Nanobody design review for a bacterial DUF5615 domain-containing protein

A tryptophan on a helix is the landmark of this site on a bacterial DUF5615 domain-containing protein. Nearby, a short helical stretch presents a glutamate and a valine before running into a loop. The binder is a 114-residue nanobody (VHH). All structures and binding effects here are computed predictions, with no experimental measurements behind them.

Target sequence: MARLLVDMNLSSEWITLLQAAGHQAVHWSEVGDPRAPDTDLMRWALNNGYAIFTHDLDFGTMLALSGAHGPSVLQVRCLNVLPDAIGPLVLSLLMTYAAEIDQGALVVADERRERVRILPLNRQG

Starting nanobody: QVQLVESGGGLVQAEGSLRLSCLVSGDTSNFLAIGWYRQAPGKQREFVARINNLGGIYYADSVRGRFTISKDNSKKTLYLQMGSLQPEDTAVYYCRLLLPTDYWGQGTQVTVSS

This is the structural model for those sequences.
């Protein structure tokens, strides 16, 4: 079971699918301000033990620059990021990389491939 | 069991003020956010104000500057101080607590006459 903070660039419909699969999930619009900077999402997720689920490249960059050990980030790079399109992919990633996500990881995936990097990221990783 | 009970609604003239209260019972130590929503007749329920578990406070644009959300942890009570009330603020106001599970109060009616 994962705890997921769903970023504003992903549909709130993800909450229903993730919860039905046994994960805890909240959309950022339920705990924050839609106009908040990404650093607010990262701080809230870290303090509450949530991984961030996002379509955005910025979270990986922030992890690399800061050298932080968390929060974990699940980043999807698919053309269609609605649950109907990539729900099975996301659920498979959460199952396959549950230990890495719990420990601190950046997981980047699309329809063809995935890459997992254990946090902290450094200038070489 | 978590329970939320709203009070303080009523009839008030335009430009008037009301304070709503939401009494919270049960174990809420792991809450993520608590706040107020409202639903006018024939409309969808809409967000009014919230406090998250890190103390962040947020308002809908339609109430910013007129409403103030606060809580008193010793009384286990969430408040909504509503000022400069207009007929458009007429609605049933609901308290909502987000744990991993949603909890909603039964609502309290606010009616603003012109």
């Amino acid at each position: 079971m994962a705890r997921l903070l769903v970023d504003m660039n992903l549909s709130s419909e993800w909450i229903t699918l993730l919860q039905a699969a046994g994960h805890q999930a909240v959309h950022w619009s339920e705990v924050g301000d839609p106009r908040a900077p990404d650093t607010d999402l990262m701080r809230w997720a870290l303090n509450n033990g949530y991984a961030i689920f996002t379509h955005d490249l910025d979270f990986g960059t922030m992890l690399a620059l800061s050298g932080a050990h968390g929060p974990s980030v699940l980043q999807v790079r698919c053309l269609n990021v609605l649950p109907d399109a990539i729900g099975p992919l996301v659920l498979s990633l959460l199952m396959t990389y549950a230990a890495e996500i719990d420990q601190g990881a950046l997981v980047v995936a699309d329809e063809r491939r995935e890459r997992v990097r254990i946090l902290p990221l450094n200038r070489q990783g | 069991q978590v329970q939320l009970v709203e009070s303080g609604g009523g009839l008030v003239q335009a430009e008037g003020s009301l304070r709503l209260s939401c009494l919270v019972s049960g174990d809420t130590s792991n809450f993520l956010a608590i706040g107020w929503y409202r639903q006018a007749p024939g409309k969808q329920r809409e967000f009014v104000a919230r406090i998250n578990n890190l103390g962040g406070i947020y308002y809908a644009d339609s109430v910013r500057g007129r409403f103030t959300i606060s809580k008193d942890n010793s009384k286990k009570t969430l408040y909504l101080q509503m000022g400069s009330l207009q007929p458009e603020d007429t609605a049933v106001y609901y308290c909502r607590l987000l744990l991993p599970t949603d909890y909603w109060g039964q609502g309290t009616q606010v009616t603003v006459s012109s």

Numbering is sequential along each chain and follows no antibody scheme. In the starting model, the target tryptophan, W44, meets binder L32 of CDR1 and N53 and L54 of CDR2. Binder A33, R50 and N52 gather around target V31, while R96 of CDR3 forms a salt bridge with target E30. Every swap is made in the binder, and each variant is compared with its parent, the best design up to that point.

1. L54->Y replaces a CDR2 leucine that rests against target W44 and N47. The result is a large predicted loss, and the parent stays. The variant has no reliably modelled binding pose, so its contacts are unknown. A plausible reading is that the long, rigid ring is too bulky for this spot beside the helix.

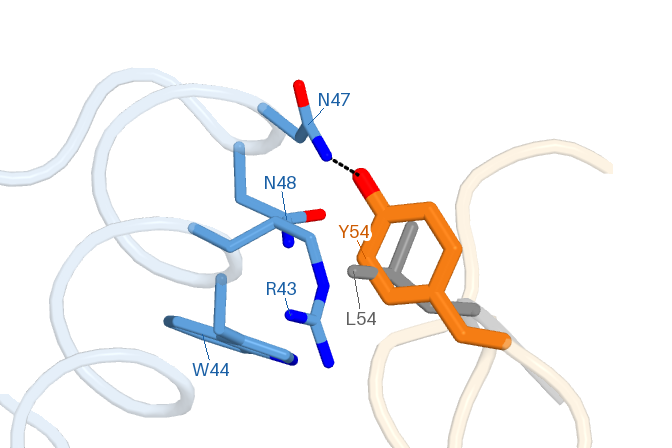
L54->Y, with the old side chain in gray, the new one in orange, and target R43, W44, N47 and N48 in blue. Dashes in these pictures mark polar contacts in a single prediction; the text counts only contacts that most of the models share.

2. A33->Y puts a ring in CDR1 where a methyl group touches target V31. This is predicted to weaken binding greatly and is dropped. No dependable pose emerges. Since alanine already reaches the valine, there is probably little room for tyrosine.

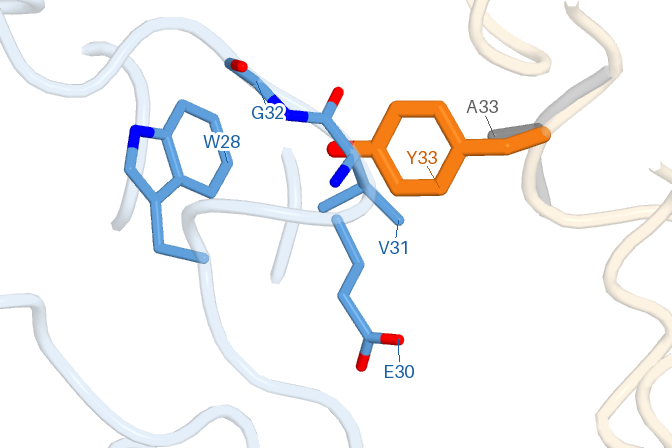
A33->Y, laid onto the parent's pose, with target W28, E30, V31 and G32.

3. Y58->M exchanges a CDR2 tyrosine lying against target loop residues G32 and D33. Predicted binding is about the same, so the tyrosine stays. Methionine contacts target D33 and P34, and binder A33 loses touch with target V31. The flexible chain seems to trade one patch of the loop for another of similar value.

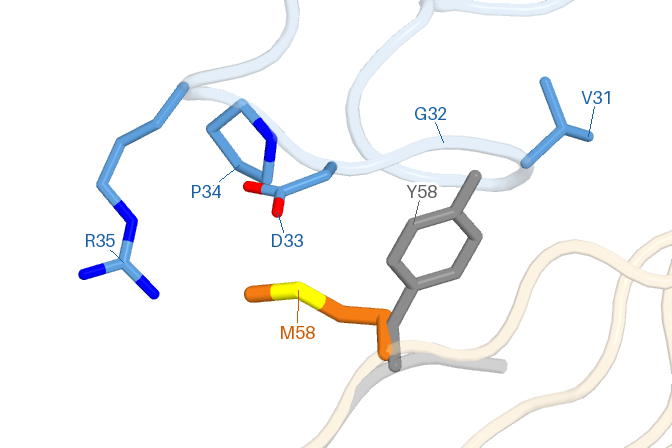
Y58->M beside target G32, D33, P34 and R35.

4. N52->S and N53->S shorten neighbouring CDR2 asparagines. The first hydrogen bonds to the backbone of target V31, the second to target W44 and N48. Together they bring a large predicted loss, and neither is kept. The variant cannot be placed with confidence. Serine may be too short to reach these partners, though the effects of the two swaps cannot be separated.

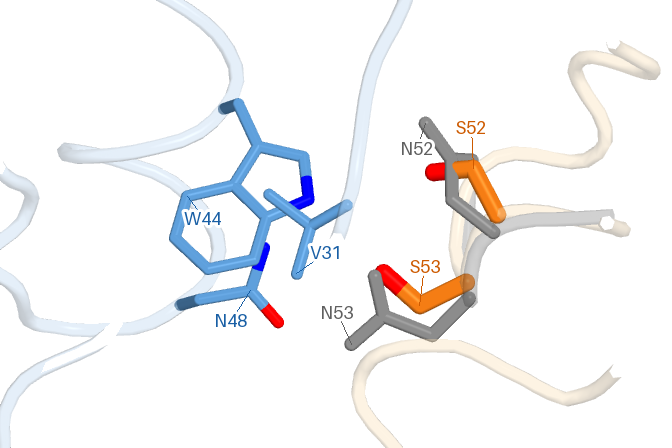
N52->S and N53->S with target V31, W44 and N48.

5. L54->V trims the leucine that contacts target W44 and N47. Binding is predicted to weaken, and the parent stands. The pose is uncertain, but valine is a carbon shorter and may fall short of the helix. Alongside the tyrosine result, this suggests a narrow size preference.

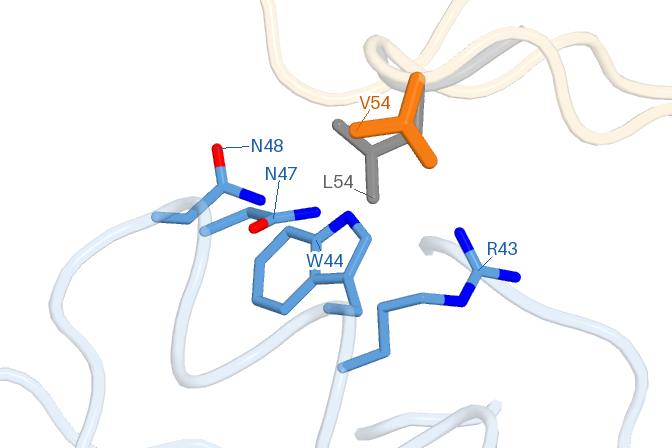
L54->V facing target R43, W44, N47 and N48.

6. L32->I moves the branch point of the CDR1 side chain that leans on target W44. The prediction is essentially unchanged, and leucine is retained. Isoleucine reaches both V31 and W44 on the target, while binder A33 gives up its V31 contact. The hydrophobic packing appears simply to be redistributed.

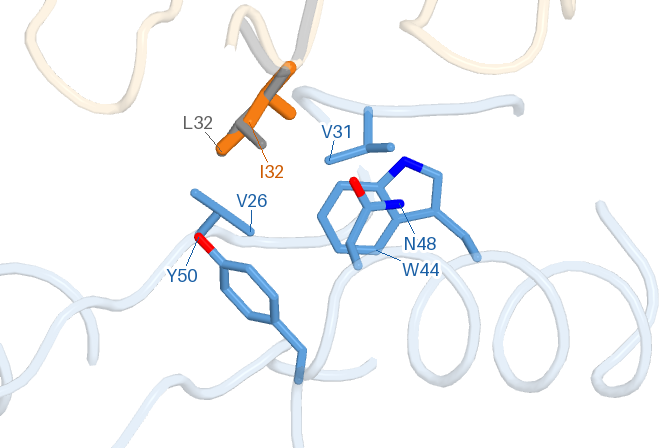
L32->I among target V26, V31, W44, N48 and Y50.

7. Y58->F removes the hydroxyl from the ring lying on target G32 and D33. A large predicted loss follows, and the swap is discarded. There is no trustworthy pose to inspect. The hydroxyl might matter to how the ring sits, but methionine also lacks one and is tolerated in this parent, so the contacts leave the result unexplained.

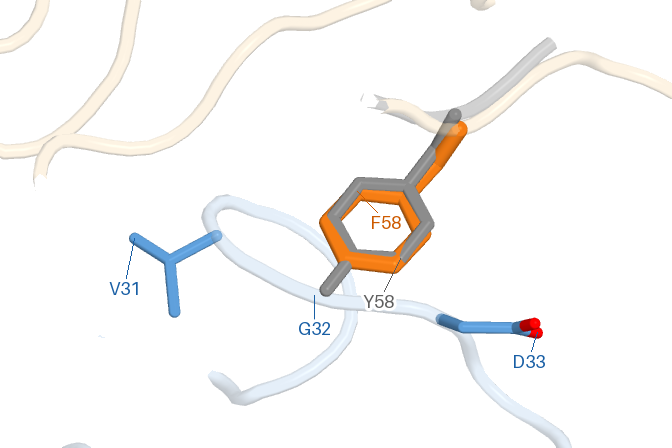
Y58->F next to target V31, G32 and D33.

8. P100->N replaces a CDR3 proline that touches target Q24. It is predicted to strengthen binding, and this variant becomes the parent. The asparagine has no persistent target contact, but binder framework residue D61 gains a salt bridge with target R35. The benefit is probably indirect: releasing proline's backbone constraint may let the nanobody settle differently.

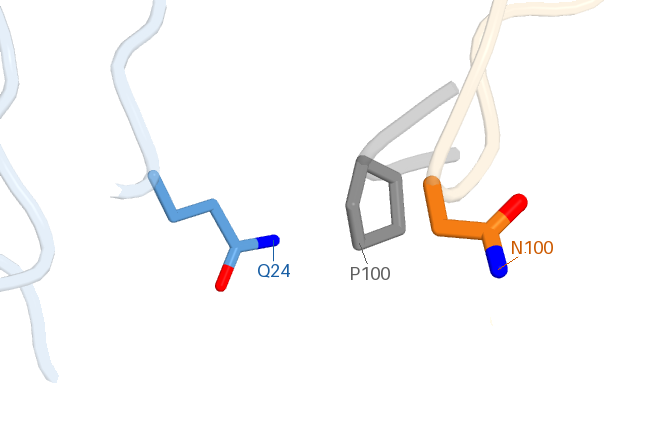
P100->N near target Q24.

9. R50->L replaces a CDR2 arginine that hydrogen bonds to the backbone of target S29, E30 and G32 and lies against E30 and V31. The outcome is a predicted gain, and the swap is carried forward with N100. Leucine keeps only the V31 contact. Burying a charge means stripping away its water, a cost the arginine's hydrogen bonds may not repay, whereas leucine is a natural partner for valine.

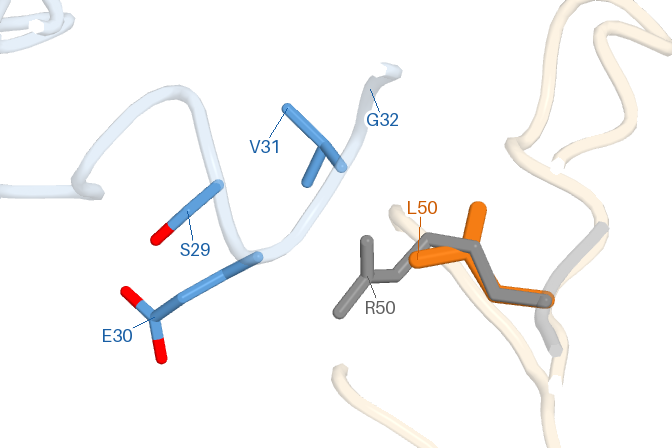
R50->L against target S29, E30, V31 and G32.

10. L98->R adds a positive charge in CDR3, where leucine only grazes target V26, E30 and V31. Predicted binding holds level, so the parent is unchanged. Arginine forms a salt bridge with target E30, hydrogen bonds to the A25 backbone and rests against V26 and E30. Binder L32 also reaches target V26. The cost of desolvating and ordering a long side chain may cancel these additions.

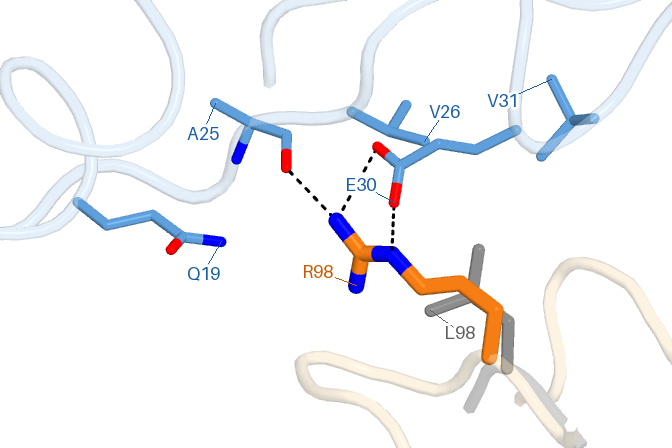
L98->R with target A25, V26, E30 and V31.

11. L54->I and L98->R together change the leucine on target W44 and N47 and the leucine that skims target V26, E30 and V31. The pair is predicted to strengthen binding, and both swaps enter the parent. Isoleucine keeps the old contacts and adds target R43, while arginine forms a salt bridge with target E30. Binder L50 now reaches target G32, binder Y58 reaches target W28 and A36, and binder R64 no longer sits near the like charge of target R35. Because L98->R alone makes no clear difference, the isoleucine appears to matter, either itself or in concert with the arginine. It may fit the helix better by keeping leucine's volume in a different shape.

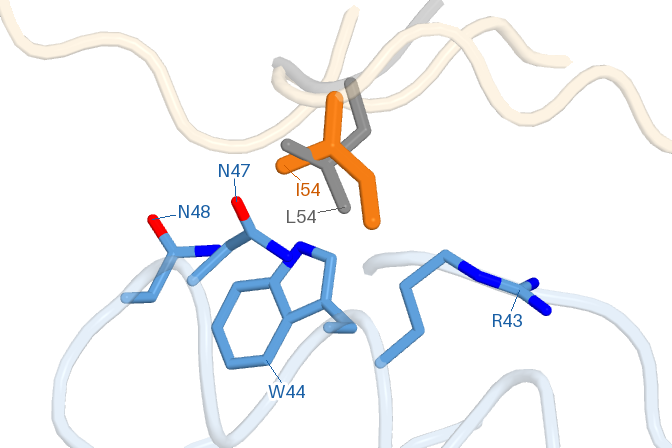
L54->I beside target R43, W44, N47 and N48.

12. L50->E introduces an acid where leucine covers target V31 and G32. The predicted loss is large, and leucine stays. No reliable pose is found. A carboxylate here would probably face the valine, backbone carbonyls and the negative charge of target E30, none of which compensates for its burial.

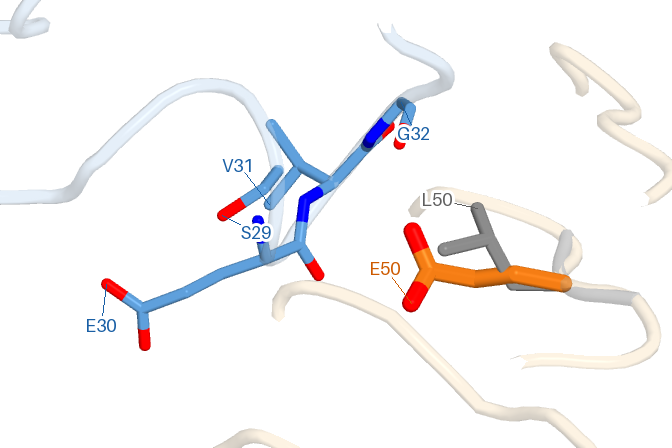
L50->E, laid onto the parent's pose, with target S29, E30, V31 and G32.

13. Y59->F takes the hydroxyl off a CDR2 tyrosine that only brushes target D33. There is no appreciable predicted change, and the swap is not adopted. Phenylalanine makes the same marginal contact, as might be expected at the edge of an interface.

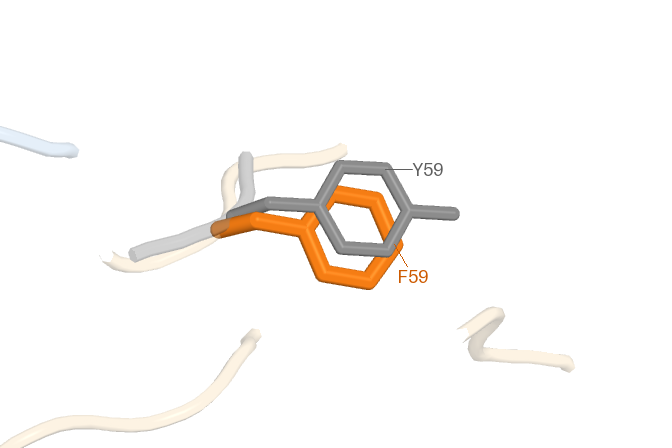
Y59->F, with no target residue close enough to be drawn.

14. N100->A shrinks a CDR3 residue that has no lasting contact with the target. The variant is predicted to bind about as well as the parent, which is kept. Alanine likewise finds no steady partner, and binder Y58 loses its contact with target A36. This fits the idea that the earlier gain comes from removing proline more than from adding an amide.

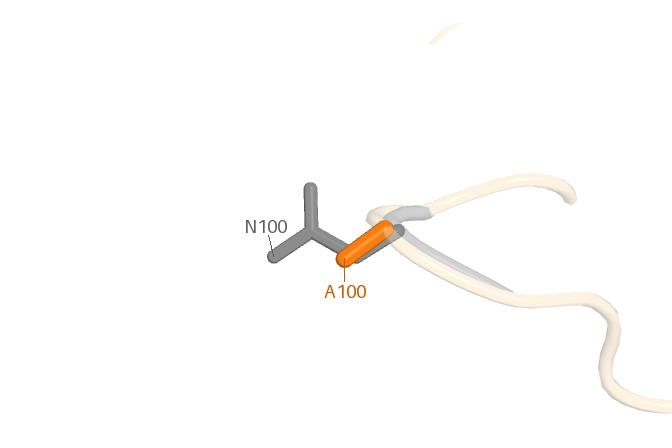
N100->A, with no target residue near enough to show.

15. N53->T and R96->S alter two polar contacts. The asparagine hydrogen bonds to target W44 and N48, and the arginine holds target E30 through a salt bridge and a bond to its backbone. Binding is predicted to weaken sharply, so both swaps are dropped. Threonine bonds to target W44, N47 and N48, but serine has no stable partner. Binder L32 gains a backbone hydrogen bond to target W44 and contacts with target N48 and Y50. Meanwhile, binder L50 leaves target G32, and binder Y58 leaves target W28 and A36. Losing the arginine's hold on E30 is a plausible cause, although neither swap is tested alone.

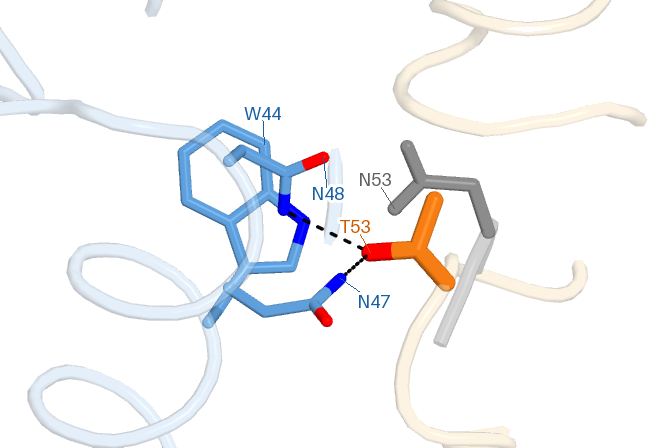
N53->T with target W44, N47 and N48.

16. Y58->N replaces a tyrosine that, in this parent, lies against target W28, G32, D33, A36 and D40 and hydrogen bonds to D40. This gives a large predicted loss and is not kept. Asparagine touches only G32 and D33, bonding to the G32 backbone. Binder L50, N52 and D61 lose packing against target G32, V31 and R35, respectively, and binder R64 again approaches target R35. The small amide apparently cannot span the distance from loop to helix.

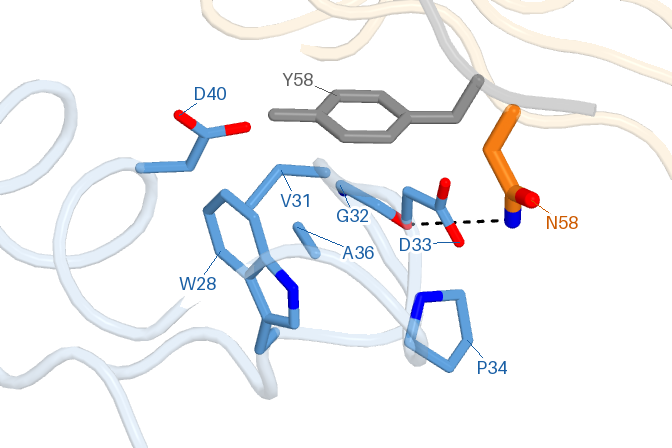
Y58->N among target W28, G32, D33, A36 and D40.

17. Y58->H puts a smaller polar ring in place of the tyrosine that stretches from the target loop to W28 and D40. The swap is predicted to weaken binding substantially, and the parent remains. Histidine contacts only target G32, D33 and P34, and binder R96 loses its bond to the backbone of target E30. An aromatic ring seems insufficient without tyrosine's reach.

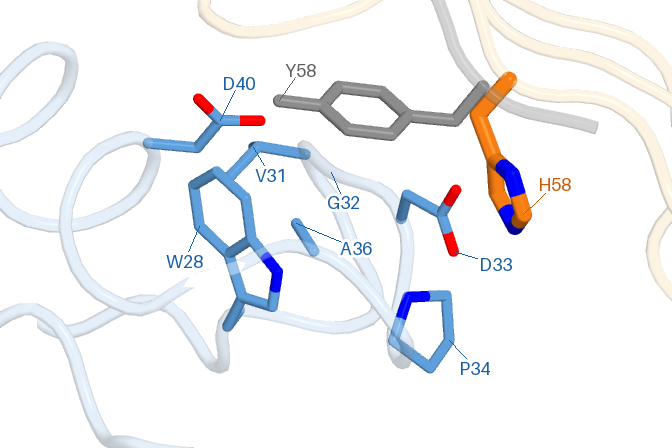
Y58->H with target W28, G32, D33, P34 and D40.

18. L50->S and N52->Y make one CDR2 side chain smaller and another larger. The leucine covers target V31 and G32, while the asparagine bonds to the V31 backbone and nestles against V31 and W44. A large predicted loss rules out the pair, and the pose is too uncertain to read. Lost hydrophobic cover, a lost hydrogen bond or crowding by the ring could each contribute.

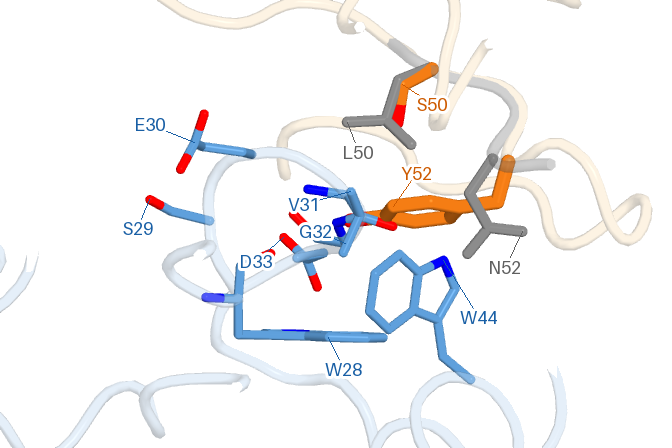
L50->S and N52->Y, laid onto the parent's pose, with target E30, V31, G32 and W44.

19. Y58->I substitutes a branched hydrocarbon for the tyrosine that contacts target W28, G32, D33, A36 and D40. The predicted loss is large, and tyrosine is retained. Isoleucine keeps only G32 and D33. Binder L50, N52 and I54 lose target G32, W44 and R43, respectively. Binder R98 picks up target V26, but binder R64 moves near the like charge of target R35. As with asparagine and histidine, failing to reach W28 and D40 seems to unsettle other parts of the interface.

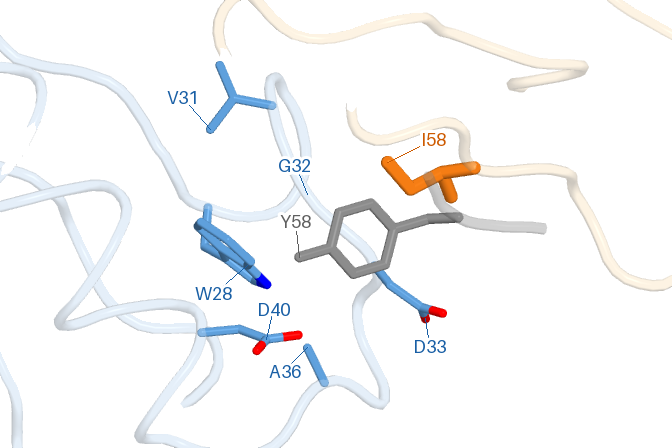
Y58->I beside target W28, G32, D33, A36 and D40.

The best design overall is variant 11, which carries R50->L, L54->I, L98->R and P100->N. It shows a large predicted gain over the starting nanobody, and its interface is modelled with confidence.

Final nanobody: QVQLVESGGGLVQAEGSLRLSCLVSGDTSNFLAIGWYRQAPGKQREFVALINNIGGIYYADSVRGRFTISKDNSKKTLYLQMGSLQPEDTAVYYCRLRLNTDYWGQGTQVTVSS

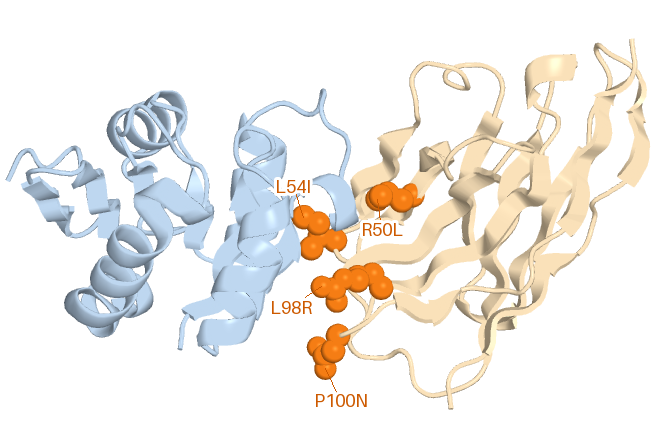
The whole final complex, with the target in pale blue, the binder in pale orange and the side chains that differ from the start as orange spheres.

The predictions favor a binder that covers target V31 and W44 with modestly sized hydrophobic side chains, supported by hydrogen bonds, with CDR2 making most of the contacts. Around V31, that means alanine at binder position 33, leucine at 50 and an asparagine at 52 that bonds to the target backbone. Around W44, it means leucine or isoleucine at binder position 32, a hydrogen-bonding asparagine at 53 and a leucine-sized residue at 54, best modelled as isoleucine in the presence of binder R98. Position 58 favors tyrosine, which crosses the target loop to reach W28 and bond to D40. Methionine matches it in the starting design but is untested once those longer contacts form.

Charge pairs flank this core, with binder R96 and R98 on target E30 and binder D61 on target R35, although R98 alone brings no predicted gain. Binder position 100 does better without proline, and 59 tolerates phenylalanine. The predictions argue against tyrosine at binder positions 33 or 54, valine at 54, glutamate at 50, and phenylalanine, asparagine, histidine or isoleucine at 58. They also disfavor every paired swap tried that removes binder N52, N53 or R96. Extra polar contacts alone are a poor guide here, and the predictions appear to reward side chains whose size and polarity match the surface they cover.